# Mutating an antibody Fv against 7,8-dihydroneopterin aldolase

The target is 7,8-dihydroneopterin aldolase, a folate-pathway enzyme, from a Flavobacteriales bacterium. The site spans two helical stretches, nearby loops and the end of the last strand, mixing many charged side chains with a few hydrophobic ones.

Target: MNSIHINGIKGYGYHGCMEEESLIGQLYVVDVILRTDFTEAARTDDLKKTVDYVEVNRVVQEQLRKRSKLIETVTLRIAEDLMKLEGVEGVEVKVCKPSPPINGDVEAVCTTVTL

Starting Fv: VH: EVQLQESGPSLVKPSQTLSLTCSVTGDSDTIFARSWIRKFPGNKLEYMGYIFRRGRTNYHPSLKSRISITRDTSKNQYYLQLNSVTTEDTATYYCARPILEYWGQGTSVTVSS VL: DIVLTQSPATLSVTPGDSVSLSCRASQSVGKRLHWYQQKSHESPRLLIKYISLLESGIPSRFSGSGSGTDFTLSINSVETEDFGMYFCQQDSSKSSTFGGGTKLEIK

Numbering is sequential along each chain. Structures and effects on binding are all computed, not measured. Each round mutates the parent, the best design so far, and is compared with it.

## Heavy F32L

We flag heavy F32L as probably looser than the parent. In CDR-H1, the phenylalanine rests against target D81 and K84, whereas leucine reaches only K84. New contacts elsewhere do not compensate, suggesting that this spot needs a broad ring.

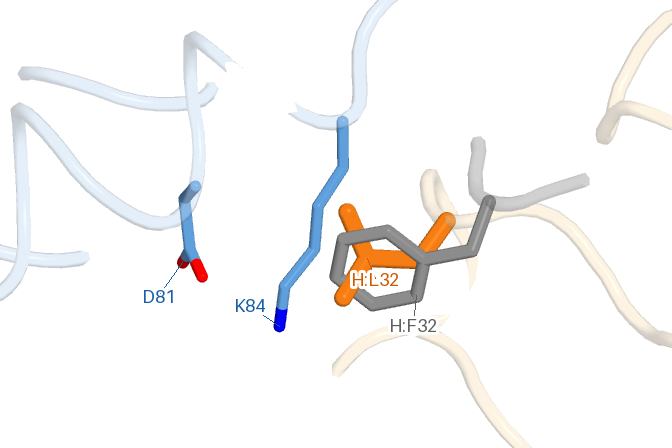
Heavy F32L beside target D81 and K84, with the old side chain gray, the new one orange and target residues blue. Dashes in these pictures mark polar contacts in a single prediction; only those that persist from model to model count as bonds in the text.

## Light L53W

Should light L53W be made, predicted recognition of the target deteriorates sharply. This CDR-L2 leucine only grazes target L76, E80 and L115. The mutant cannot be placed reliably, so the cause is uncertain, though tryptophan may be too bulky here.

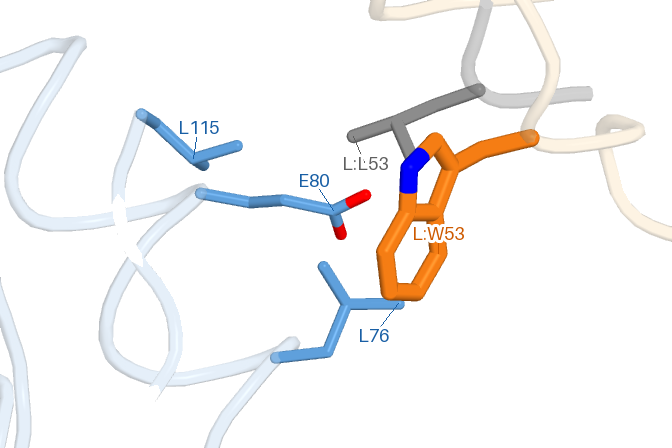
Light L53W with target L76, E80 and L115.

## Heavy F52H/light R32F

Introduced into the parent, heavy F52H/light R32F produces a large predicted loss in binding. Heavy F52, in CDR-H2, lies against target E86. Light R32, in CDR-L1, hydrogen-bonds to the backbone of target M83, V88 and E89, which phenylalanine cannot do. No dependable complex emerges, and either mutation could be responsible.

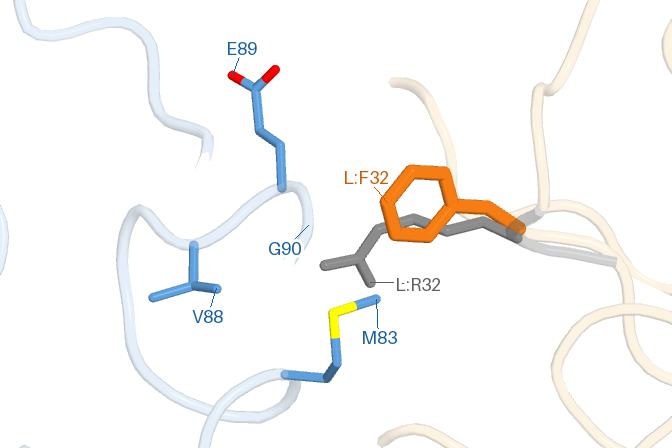
Light R32F, laid onto the parent's pose, with target M83, V88, E89 and G90.

## Heavy F52K

If we introduce heavy F52K, we expect much looser binding. Lysine might seem a natural partner for target E86, but the mutant finds no convincing position. The parent's flat ring probably matters more than an added charge, especially as heavy R54 and R56 already pair with E86.

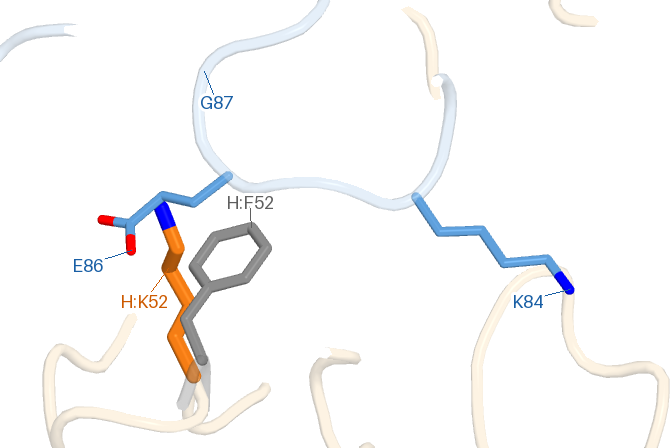
Heavy F52K, laid onto the parent's pose, with target K84, E86 and G87.

## Light Y50K

Following light Y50K, the modelled complex is far less stable, and its arrangement is uncertain. The CDR-L2 tyrosine covers target M83 and L115, a hydrophobic patch that a charged lysine probably suits poorly.

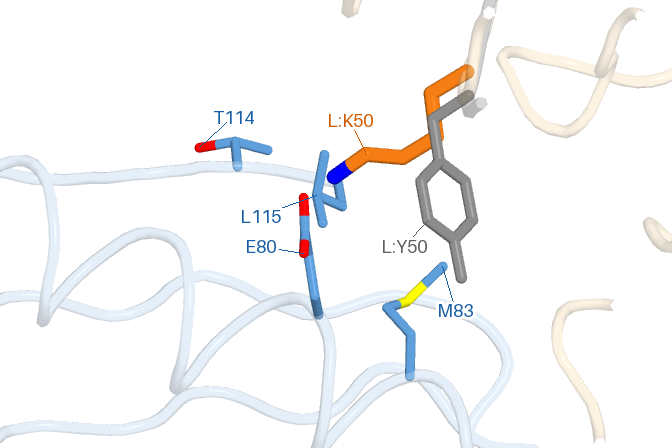
Light Y50K, laid onto the parent's pose, with target E80, M83, T114 and L115.

## Heavy F32D/R97M

Heavy F32D/R97M is flagged as probably looser than the parent. Aspartate gives up the ring's contacts with target D81 and K84, hydrogen-bonding to the backbone of E86 but approaching its negative charge. In CDR-H3, methionine removes a like-charge pairing with target K84 and makes no lasting contact. The lost ring is a plausible cause, though the two effects cannot be separated.

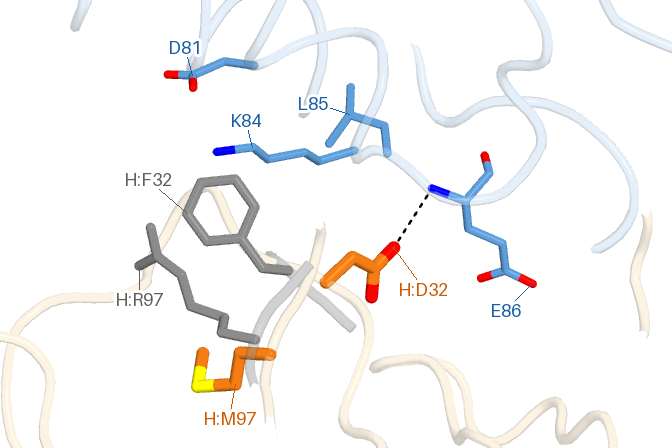
Heavy F32D/R97M with target D81, K84, L85 and E86.

## Heavy D29S

Should heavy D29S be made, recognition is predicted to deteriorate. The CDR-H1 aspartate forms a salt bridge with target R58 while sitting near the like-charged E62. Serine engages neither, so in this parent the attraction seems to outweigh the repulsion.

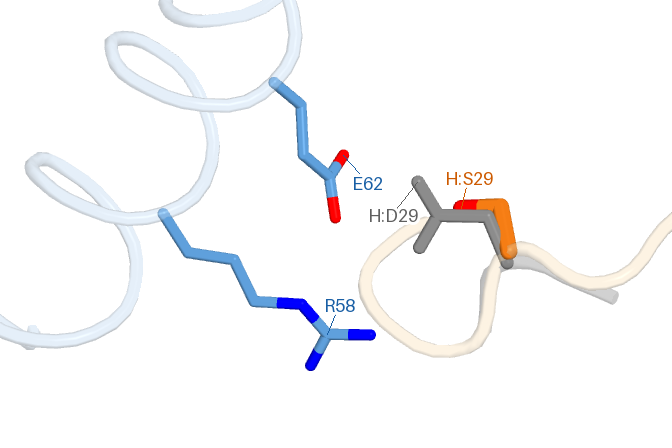
Heavy D29S with target R58 and E62.

## Heavy R53N

Introduced into the parent, heavy R53N produces a predicted gain in binding. The CDR-H2 arginine forms a salt bridge with target E55 but also approaches the positive R58. Neutral asparagine hydrogen-bonds to E55 without that repulsion, which may explain the gain in this setting. The mutant becomes the parent.

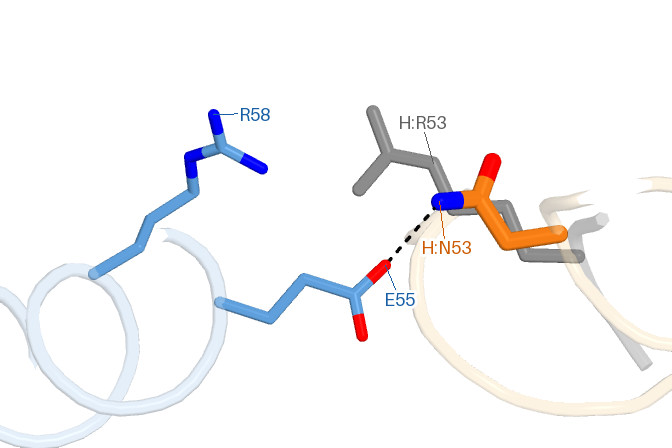
Heavy R53N with target E55 and R58.

## Light K49H

If we introduce light K49H, we expect much looser binding. This framework lysine lies along target E80 and forms a salt bridge with it. With the shorter, mostly neutral histidine, the Fv docks differently and the new side chain hydrogen-bonds to target K66. The bridge probably helps fix the orientation.

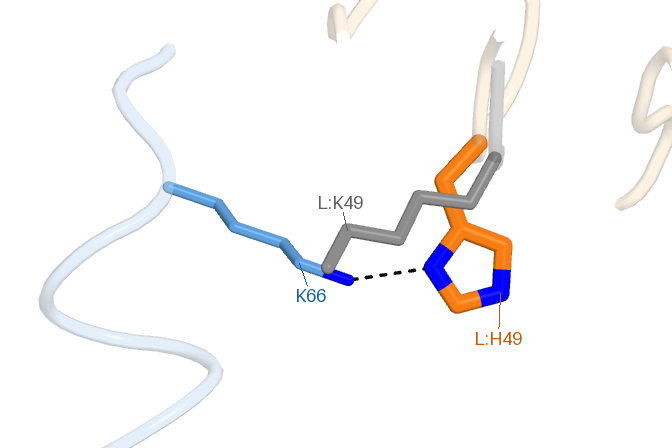
Light K49H with target K66, the old binder laid onto the new pose.

## Heavy F52W/light Y50F

Following heavy F52W/light Y50F, the modelled complex is more stable. Tryptophan keeps the contact with target E86 and extends to L85. Phenylalanine still covers target M83 and L115 and adds E80. Elsewhere, heavy F32 reaches target V59 and heavy I99 meets K84. Broader nonpolar contact is a likely explanation, though neither mutation can be credited alone. Both are carried forward.

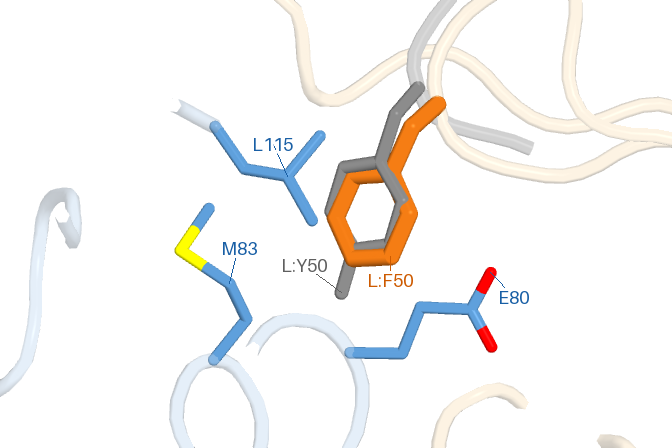
Light Y50F with target E80, M83 and L115.

## Heavy S28R/light R32Y

We flag heavy S28R/light R32Y as probably much looser than the parent. Neither side chain at heavy 28, in CDR-H1, holds a contact. At light 32, tyrosine still touches target M83 but trades the arginine's backbone hydrogen bonds to M83 and V88 for one to E89. Both aromatic replacements here accompany large losses, which implicates the missing arginine, although each comes with a second mutation.

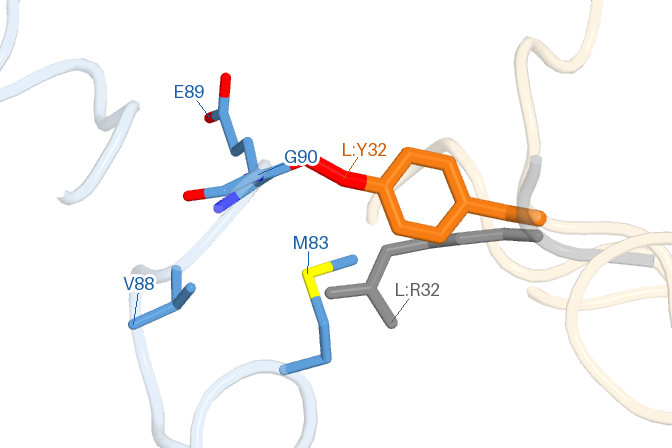
Light R32Y with target M83, V88, E89 and G90.

## Heavy Y50M

Should heavy Y50M be made, recognition is predicted to improve. Neither residue at this CDR-H2 position keeps contact with the target, so direct interactions do not explain the result. Heavy R54 now leans on target D52 and heavy R56 on E86, while heavy I31 leaves L85, perhaps because the loops settle differently. The methionine joins the parent.

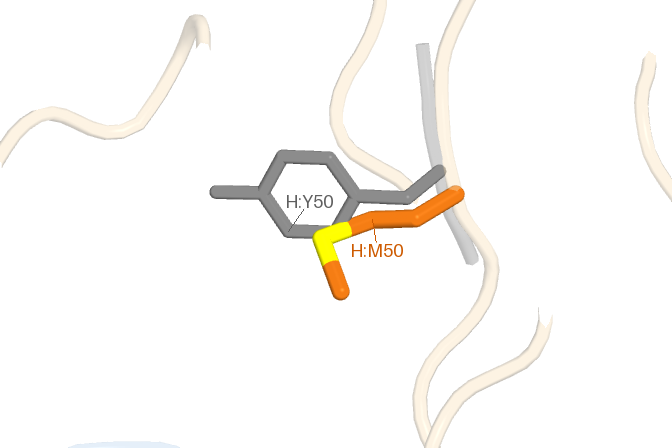
Heavy Y50M, with no target residue close enough to draw.

## Heavy I31L

Introduced into the parent, heavy I31L produces no net change in predicted binding. The CDR-H1 isoleucine touches target E55 and R58, and leucine adds V59 and L85. More contacts need not mean a better interface, and the parent keeps isoleucine.

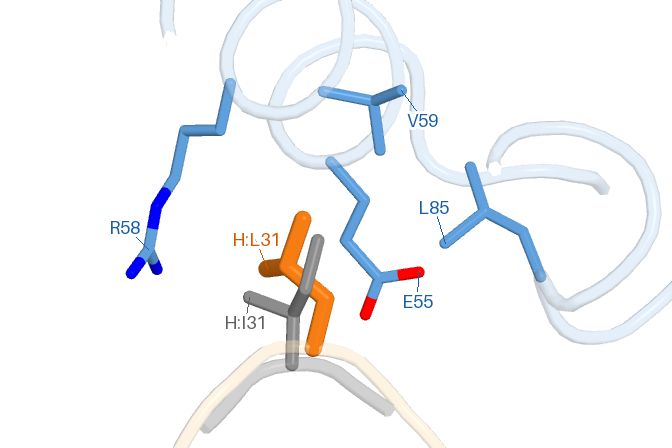
Heavy I31L with target E55, R58, V59 and L85.

## Heavy R54F/light F50W

If we introduce heavy R54F/light F50W, we expect much looser binding. The CDR-H2 arginine hydrogen-bonds to the backbone of target T50, rests on D52 and forms a salt bridge with E86. Phenylalanine merely brushes D52 and E55, and heavy F32 and N53 lose contacts too. Tryptophan at light 50 touches the same residues as before, so the arginine is the likelier cause, though the larger ring may contribute.

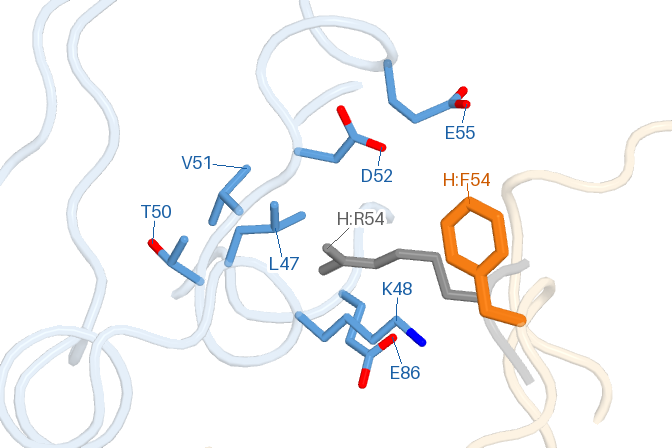
Heavy R54F with target L47, K48, T50, V51, D52, E55 and E86.

## Heavy I31G

Following heavy I31G, the modelled complex is about equally stable. Glycine hardly reaches target E55, R58 or L85, and heavy N53 loses its hydrogen bond to E55. Since leucine is also neutral, this side chain appears to contribute little. The parent stands.

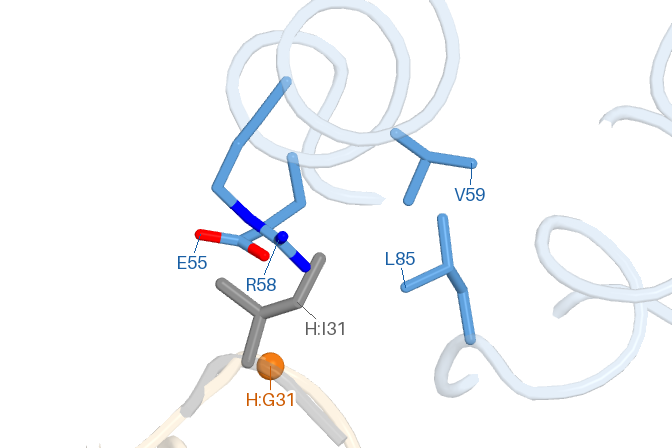
Heavy I31G with target E55, R58, V59 and L85.

## Heavy N53R

Heavy N53R is flagged as probably indistinguishable from the parent. The restored arginine replaces the hydrogen bond to target E55 with salt bridges to D52 and E55, and its earlier close approach to R58 is absent. Asparagine stays, but its advantage seems to depend on the surrounding residues.

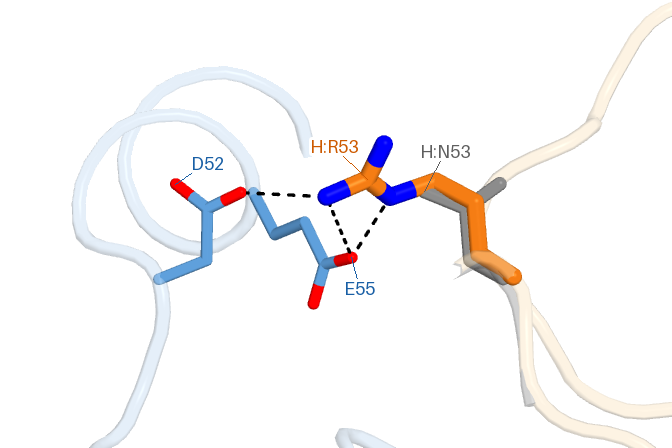
Heavy N53R with target D52 and E55.

## Heavy F32W

Should heavy F32W be made, predicted recognition continues essentially unaltered. Both rings touch target V59, D81, K84 and L85. Given the loss with leucine, an aromatic side chain seems useful here, but extra size adds nothing. Phenylalanine stays.

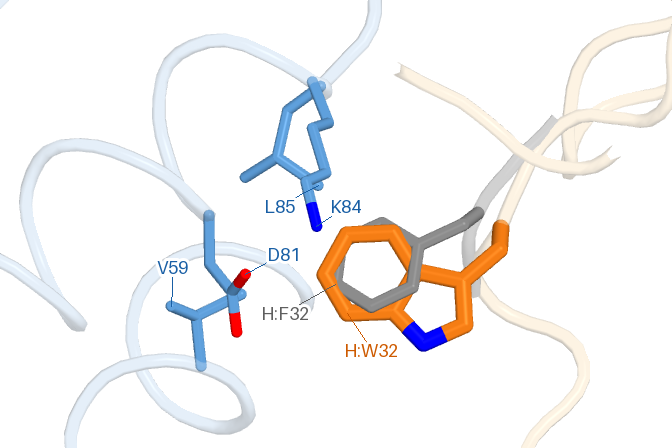
Heavy F32W with target V59, D81, K84 and L85.

## The resulting design

The best design carries heavy Y50M/F52W/R53N and light Y50F. It is predicted to bind far better than the starting Fv, with a confidently modelled interface.

Final Fv: VH: EVQLQESGPSLVKPSQTLSLTCSVTGDSDTIFARSWIRKFPGNKLEYMGMIWNRGRTNYHPSLKSRISITRDTSKNQYYLQLNSVTTEDTATYYCARPILEYWGQGTSVTVSS VL: DIVLTQSPATLSVTPGDSVSLSCRASQSVGKRLHWYQQKSHESPRLLIKFISLLESGIPSRFSGSGSGTDFTLSINSVETEDFGMYFCQQDSSKSSTFGGGTKLEIK

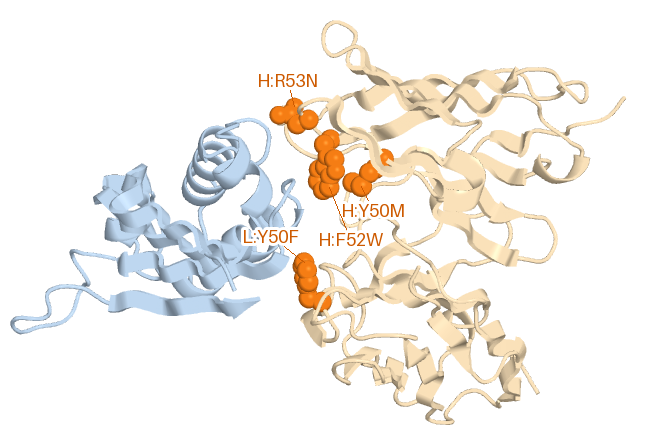
The whole final complex, with the target pale blue, the binder pale orange and side chains that differ from the start as orange spheres.

## What this target wants

The predictions favor aromatic rings at three positions: phenylalanine or tryptophan at heavy 32 against target V59, D81, K84 and L85; tryptophan at heavy 52 against L85 and E86; and phenylalanine at light 50 against E80, M83 and L115. The last two gain as a pair.

Around these rings, they favor long, positive side chains with specific partners: light K49 for target E80 and, on the evidence of paired mutations, heavy R54 for E86 and the T50 backbone and light R32 for the M83 and V88 backbone. Heavy 53 suits a polar partner for target E55 that avoids repelling R58. Aspartate is preferred to serine at heavy 29, although its salt bridge is absent from the final model. Methionine helps at heavy 50, apparently indirectly, while heavy 31 is tolerant.

The predictions argue against lysine in place of the rings at heavy 52 or light 50, leucine at heavy 32, tryptophan at light 53, and trading the anchoring positive side chains for rings.